Reading a nanobody's interface with MutT

The starting design is a 122-residue nanobody modelled against MutT, a gammaproteobacterial 8-oxo-dGTP pyrophosphatase of the NUDIX family. It sits with CDR2 against a tryptophan-rich target loop and CDR3 along a target strand. Every structure and effect described here comes from computation rather than measurement.

Target: MSSTEVFKTLNQVQETLSPFRPRKRWFRRWVKRSAVAMLVRDGKAGPEVLMIKRAEREGDRWSGHMAFPGGRMETDDQHSKATAERETREEIGVDPAKVGHCIGRLSDIMTQPHSGLRPMVITPYVYALKRFPEPRPNYEVDEVIWVPLNFLADEGNREKMIWEKGRLKIELSCYWYQERRIWGLSLAMLDELVSLFQ

Starting nanobody: QVQLVETGGGLVQAGGSLRLSCAASGNNFKIPVMGWYRQAPGKQRELVAAISSGGFINYADSVQGRFTISRDNAKNAVYLQMNSLTPEDTAVYFCNAEVLFDDPPLLSVEYWGQGTQVTVSS

Modelled complex:
Amino acid sequence: MSSTEVFKTLNQVQETLSPFRPRKRWFRRWVKRSAVAMLVRDGKAGPEVLMIKRAEREGDRWSGHMAFPGGRMETDDQHSKATAERETREEIGVDPAKVGHCIGRLSDIMTQPHSGLRPMVITPYVYALKRFPEPRPNYEVDEVIWVPLNFLADEGNREKMIWEKGRLKIELSCYWYQERRIWGLSLAMLDELVSLFQ
Amino acid sequence: QVQLVETGGGLVQAGGSLRLSCAASGNNFKIPVMGWYRQAPGKQRELVAAISSGGFINYADSVQGRFTISRDNAKNAVYLQMNSLTPEDTAVYFCNAEVLFDDPPLLSVEYWGQGTQVTVSS
């Protein structure tokens, strides 16, 4: 079964994002704020997005999950874009504003990270990279990988998974890329990006 | 899984009052933000008032001082007391909720009621 080639170049990603009007949550000041950086470069099979595998930690709900660099907004961040850039520098030693530039953002996502915590709004920012220096992952990051956007755009690659908590079992969508599972909030962000070409 | 049930619309003379109610039914969710939007014929849907589960409130400028939003977190209900109504308040009013399901704790889902007509006569 041949893959669908929706994306040819990074310029195409930028052109698609330029007219996009992301949904911004007006109540974001009432909740915790976070930001992530979706770093995109040209690859052999079209544009690729950088993802990280979070380090394995006992008792950590996010242990081993595929995510984007990012984290919680701090008081010294002027805005959430600064949060995404700072966290990327801290987590993988790469400054997206120096090795590339922001080409847009995606819609705000609201989620509840843990029982008893306040809701959180996450803003994804998309960066086009011209070069990518060797990453220097910190203790929170197990590996850095590049995932082709065309792999994520091919519905033939989309699979099902069972999410479980106690007795509760829920069927969710996912992708498996080179034995790494992409699902949850990260997949939601990728799905919005891919949907812009449809 | 979540249904928003609205009550309280109707016809009222200018200067009068109405109280809108909306309750969310269902289980295993939290609602960080509830509120009311309205849409008059030929116009875009606009925010009227919203309230967080923690009690933060946002009013549209056009209703500030005349409308009061409140909520009952135990009932997952939101109320809009509308006083000093004018013909410009005539619209369909929609209940809105941002819902977070407990499991899995992924994305919020936005739900809308079917709308209730409010008509203010001169």

Numbering runs sequentially along each chain, without an antibody scheme. The target's Trp26 and Trp30 meet CDR2, while its Met110 touches both CDR1 and CDR3. Its Arg23, Arg25 and Lys165 form salt bridges with acidic CDR3 residues. Each round mutates the parent, the best nanobody so far.

Problem 1. In CDR2, Ile57 grazes the target's Trp30. Would p.Ile57Thr likely compromise the binder's hold?

Solution. Unlikely; the hold is predicted to tighten, and this variant becomes the parent. Thr57 grazes the same ring, so contacts do not explain the gain.

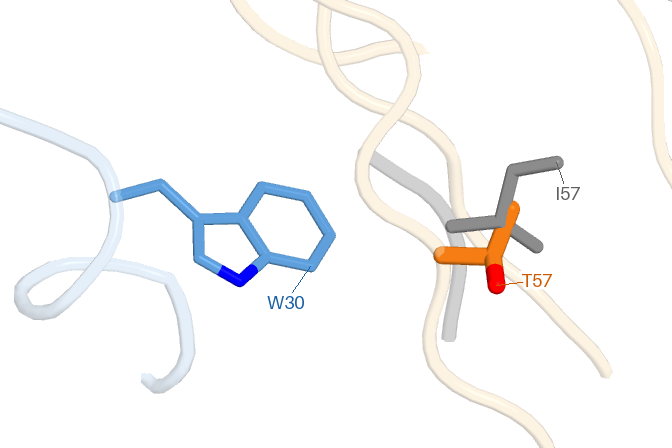
The p.Ile57Thr site beside target Trp30, with the old side chain gray, the new one orange and target residues blue. Here and below, any dashes link polar atoms that lie close in one sampled model; the description keeps to bonds found in a majority of the models.

Problem 2. In CDR3, Asp103 touches the target's Trp163 and forms a salt bridge with its Lys165; Pro104 rests on target Trp163 and Ile170. What is expected of p.Asp103Ile with p.Pro104Val?

Solution. Binding is likely much impaired, and no reliable pose emerges. Losing the charge pairing or proline's rigidity could be responsible.

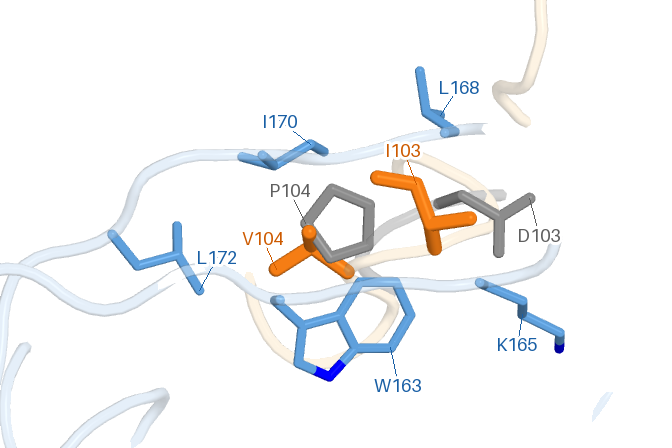
Mutations p.Asp103Ile and p.Pro104Val with target Trp163, Lys165 and Ile170.

Problem 3. In CDR1, Lys30 only brushes the target's Gln112 and Gly116. Is it true that p.Lys30Asn would impair recognition?

Solution. True, predicted recognition suffers, and the binder's placement becomes uncertain. Such faint contacts offer little explanation.

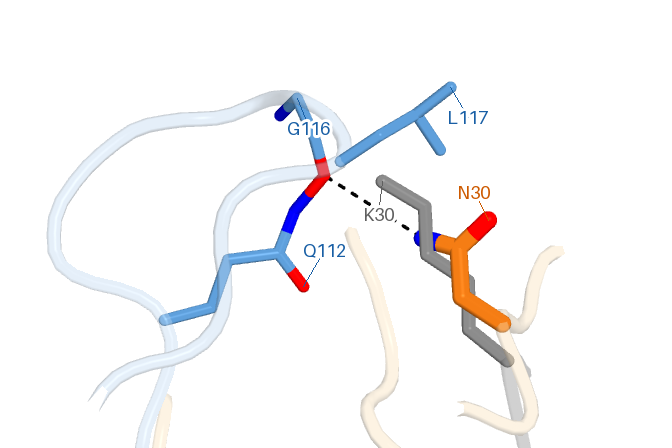
Mutation p.Lys30Asn near target Gln112, Gly116 and Leu117.

Problem 4. Pro32 of CDR1 lies against the target's Met110 and Pro119. Would p.Pro32Ala likely loosen the hold?

Solution. Yes, the predicted hold weakens, with no dependable pose. Alanine probably lacks the ring's close fit and its restraint on the backbone.

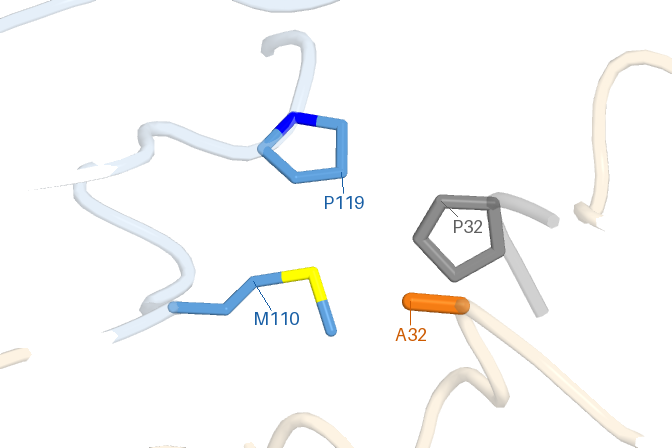
Mutation p.Pro32Ala with target Met110 and Pro119.

Problem 5. Asp103 meets the target's Trp163 and Lys165, while Ser108, also in CDR3, touches target Met110 and hydrogen-bonds to it backbone to backbone. How should p.Asp103Thr with p.Ser108Val compare with the parent?

Solution. Expected binding is far poorer, and the pose is unresolved. Threonine cannot form the salt bridge and valine may crowd the strand, but their effects cannot be separated.

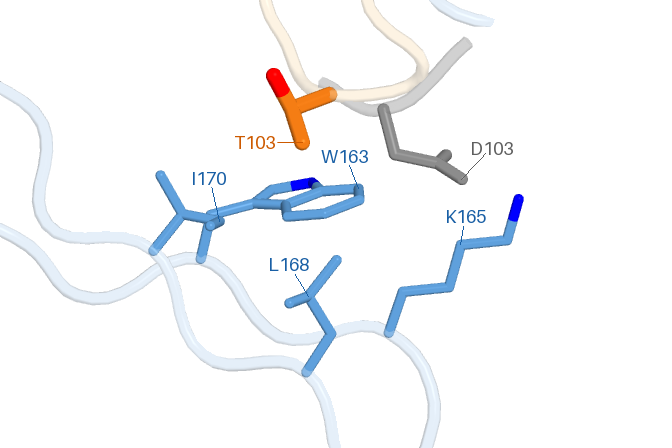
Mutation p.Asp103Thr with target Trp163, Lys165, Leu168 and Ile170.

Problem 6. Ser108 sits close against the target's Met110. Is it true that p.Ser108Tyr would impair recognition?

Solution. True, and the predicted loss is large. No convincing pose remains, perhaps because an aromatic ring cannot fit where the two backbones approach.

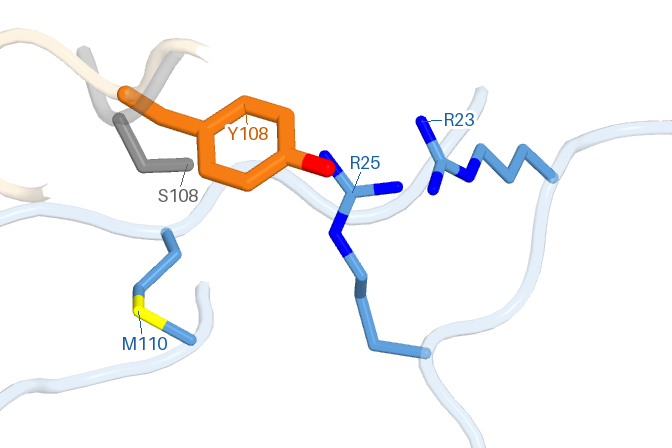
Mutation p.Ser108Tyr, laid onto the parent's pose, with target Arg23, Arg25 and Met110.

Problem 7. Leu100 of CDR3 covers the target's Met110, Thr111 and Pro119, and Pro104 meets target Trp163 and Ile170. Would p.Leu100Ser with p.Pro104Trp likely compromise the hold?

Solution. Yes, severely in the prediction, which finds no trustworthy pose. Serine removes nonpolar surface and tryptophan puts bulk into a compact loop; either might be the cause.

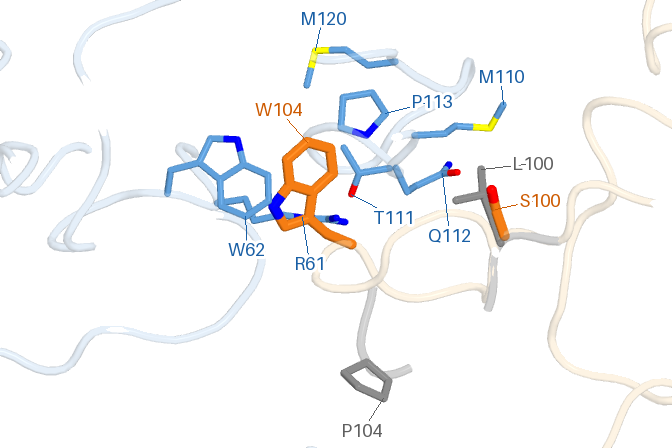
Mutations p.Leu100Ser and p.Pro104Trp, laid onto the parent's pose, with target residues including Arg61, Trp62, Met110 and Thr111.

Problem 8. In CDR2, Ala50 touches the target's Trp26, and Phe56 its Trp30. What is the expected outcome of p.Ala50Val with p.Phe56Tyr?

Solution. Binding is likely far weaker than the parent's, without a settled pose. Both side chains grow beside tryptophans, so crowding is plausible, but neither mutation is tested alone.

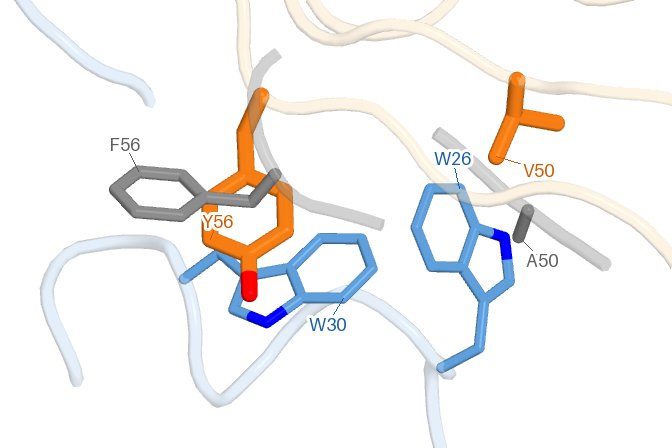
Mutations p.Ala50Val and p.Phe56Tyr with target Trp26 and Trp30.

Problem 9. Leu100 lies across the target's Met110, Thr111 and Pro119. Is it true that p.Leu100Thr alone would impair recognition?

Solution. True; predicted recognition falls sharply and the pose is unreliable. Shorter and more polar, threonine presumably cannot cover this largely nonpolar patch.

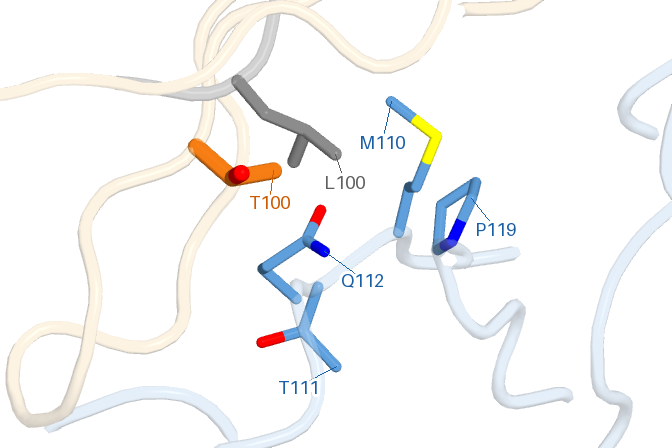
Mutation p.Leu100Thr with target Met110, Thr111, Gln112 and Pro119.

Problem 10. Ser52 of CDR2 contacts the target's Trp30. Would p.Ser52Thr likely weaken the hold?

Solution. Unlikely; the predicted hold tightens greatly, and the mutation is carried forward. Thr52 meets target Trp26 and Phe27 instead, suggesting that its extra methyl group nestles against those rings. The gain comes even though binder Asn58 leaves target Trp30 and binder Glu98 leaves target Phe27.

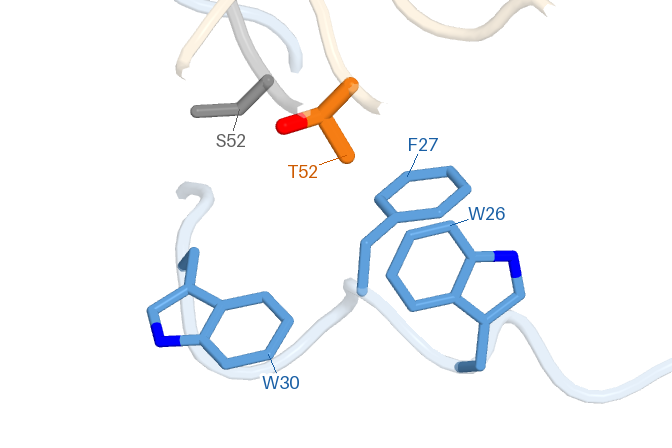
Mutation p.Ser52Thr with target Trp26, Phe27 and Trp30.

Problem 11. Leu100 still touches the target's Met110, Thr111 and Pro119, and Pro104 its Trp163 and Ile170. What is expected of p.Leu100Val with p.Pro104Phe?

Solution. Binding is likely much impaired. Val100 trades target Pro119 for Gln112, while Phe104 adds target Leu172 and a backbone hydrogen bond to target Arg61. Binder Pro105 gains target Trp183, but binder Asp103 loses target Trp163. The new contacts may fail to compensate for leucine's reach or proline's shape.

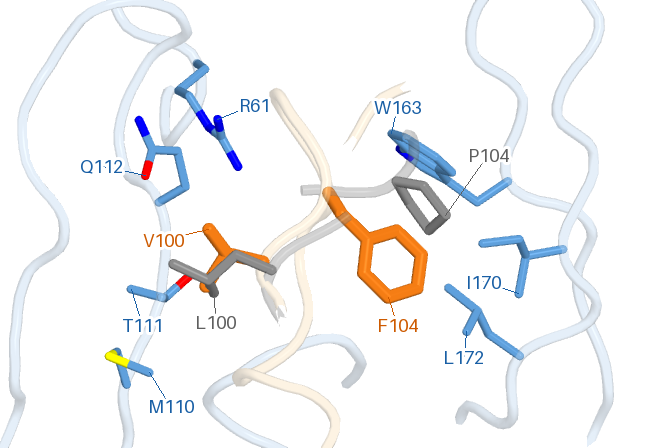
Mutations p.Leu100Val and p.Pro104Phe with target residues including Arg61, Met110, Trp163 and Leu172.

Problem 12. The binder's Val109, in CDR3, has no consistent contact with the target. Is it true that p.Val109Arg would impair recognition?

Solution. True, according to the prediction. Arginine makes no lasting contact either, so the interface gives no direct explanation.

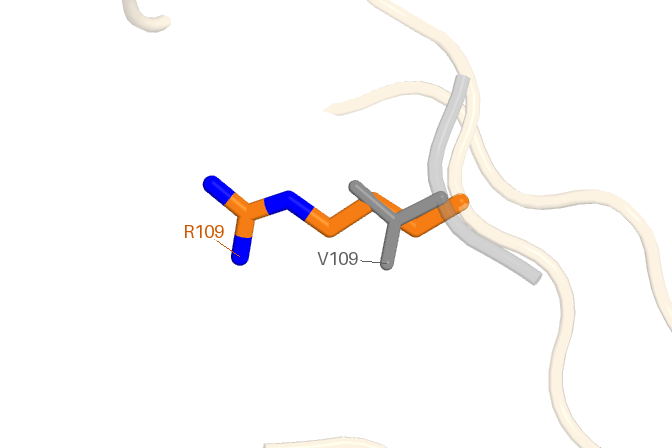
Mutation p.Val109Arg, with no target residue close enough to draw.

Problem 13. Pro32 rests on the target's Met110 and Pro119. Would p.Pro32Met likely compromise the hold?

Solution. Yes, by a wide predicted margin. Methionine keeps both partners, although binder Leu107 loses target Ile109. Since smaller alanine also fares poorly, proline's shape and rigidity probably matter more than size.

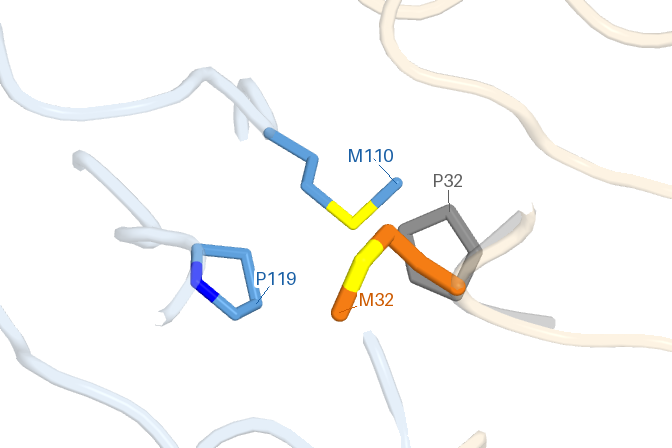
Mutation p.Pro32Met with target Met110 and Pro119.

Problem 14. Leu106 of CDR3 touches the target's Leu172 and makes a backbone hydrogen bond to its Thr111. How should p.Leu106His compare with the parent?

Solution. Expected binding is much worse. His106 keeps the hydrogen bond but exchanges target Leu172 for Leu185. A polar ring probably suits these greasy surroundings poorly.

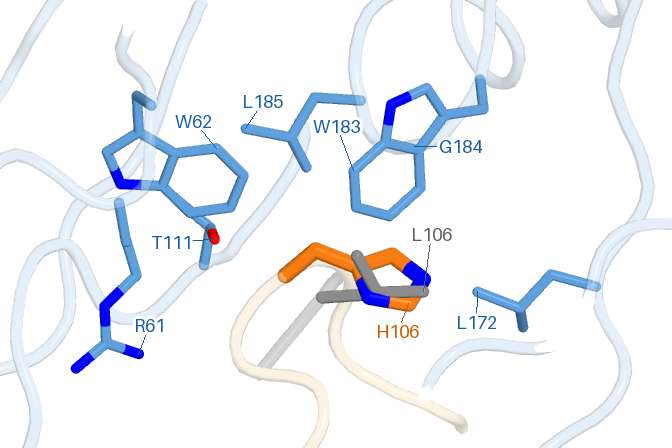
Mutation p.Leu106His with target residues including Thr111, Leu172 and Leu185.

Problem 15. Ser108 touches the target's Met110 and pairs with its backbone. Is it true that p.Ser108Leu would impair recognition?

Solution. True, and the predicted damage is heavy. Leu108 still touches Met110, but the backbone bond disappears and the binder shifts. Its Leu100 leaves target Met110 and Pro119, and its Asp103 no longer lies against target Lys165. Binder Lys30, Val33 and Thr52 gain contacts with target His114, Met110 and Pro119, respectively. As with tyrosine, bulk probably forces the backbones apart.

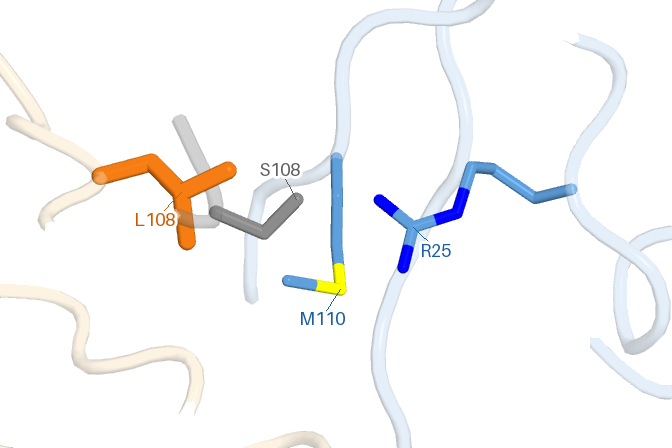
Mutation p.Ser108Leu with target Arg25 and Met110.

Problem 16. Phe56 lies against the target's Trp30, and Leu107 of CDR3 against its Ile109, Leu185 and Ala188. Would p.Phe56Tyr with p.Leu107Pro likely loosen the hold?

Solution. Unlikely; the hold is predicted to tighten, and both mutations are kept. Each new residue retains its predecessor's partners. Binder Pro104 gains target Trp183, while binder Asp103 and Leu106 stop packing against target Lys165 and Leu172, respectively. Proline may stiffen the loop usefully, though neither mutation can claim the credit alone. Tyr56 is tolerated here, which casts suspicion on Val50 in round 8, albeit in a different parent.

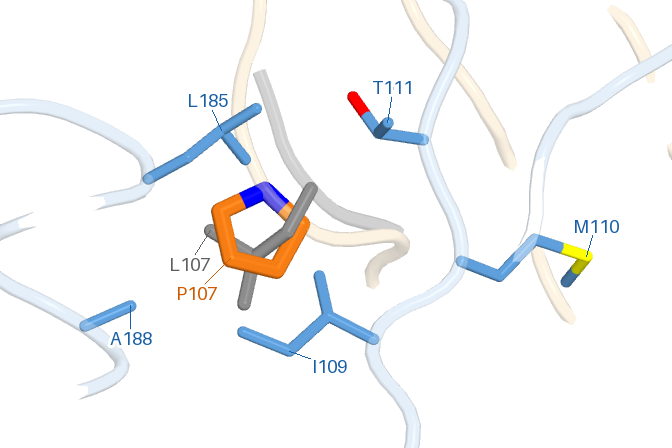
Mutation p.Leu107Pro with target residues including Ile109, Leu185 and Ala188.

The best design overall carries p.Ser52Thr, p.Phe56Tyr, p.Ile57Thr and p.Leu107Pro. It is predicted to bind far better than the start, with a confidently modelled interface.

Final nanobody: QVQLVETGGGLVQAGGSLRLSCAASGNNFKIPVMGWYRQAPGKQRELVAAITSGGYTNYADSVQGRFTISRDNAKNAVYLQMNSLTPEDTAVYFCNAEVLFDDPPLPSVEYWGQGTQVTVSS

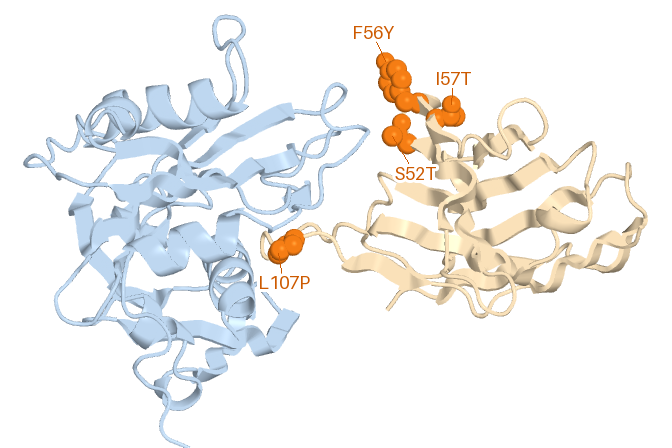
The final complex, with the target pale blue, the binder pale orange and side chains that differ from the start as orange spheres.

The predictions favor a binder that fits closely around the target's Met110, using proline at binder position 32, leucine at 100 and a small serine at 108 that permits backbone pairing. Against the target's Trp26, Phe27 and Trp30, they favor threonine at binder position 52, an aromatic ring at 56 and, tentatively, alanine at 50. Threonine at 57 also helps, for unclear reasons.

Along CDR3, the favored design keeps Pro104 against target Trp163 and Ile170, Leu106 bonded through its backbone to target Thr111, and nonpolar Pro107 against target Ile109, Leu185 and Ala188. Its acidic residues meet the target's positive charges: Glu98 pairs with Arg23 and Arg25, Glu110 with Arg23, and Asp103 with Arg61 and Lys165, though no round isolates these bridges. The predictions discourage bulk at binder position 108, shorter side chains at 100, histidine at 106 and replacing Pro32. They also caution against treating the binder's Lys30 and Val109 as free to change merely because they hardly meet the target.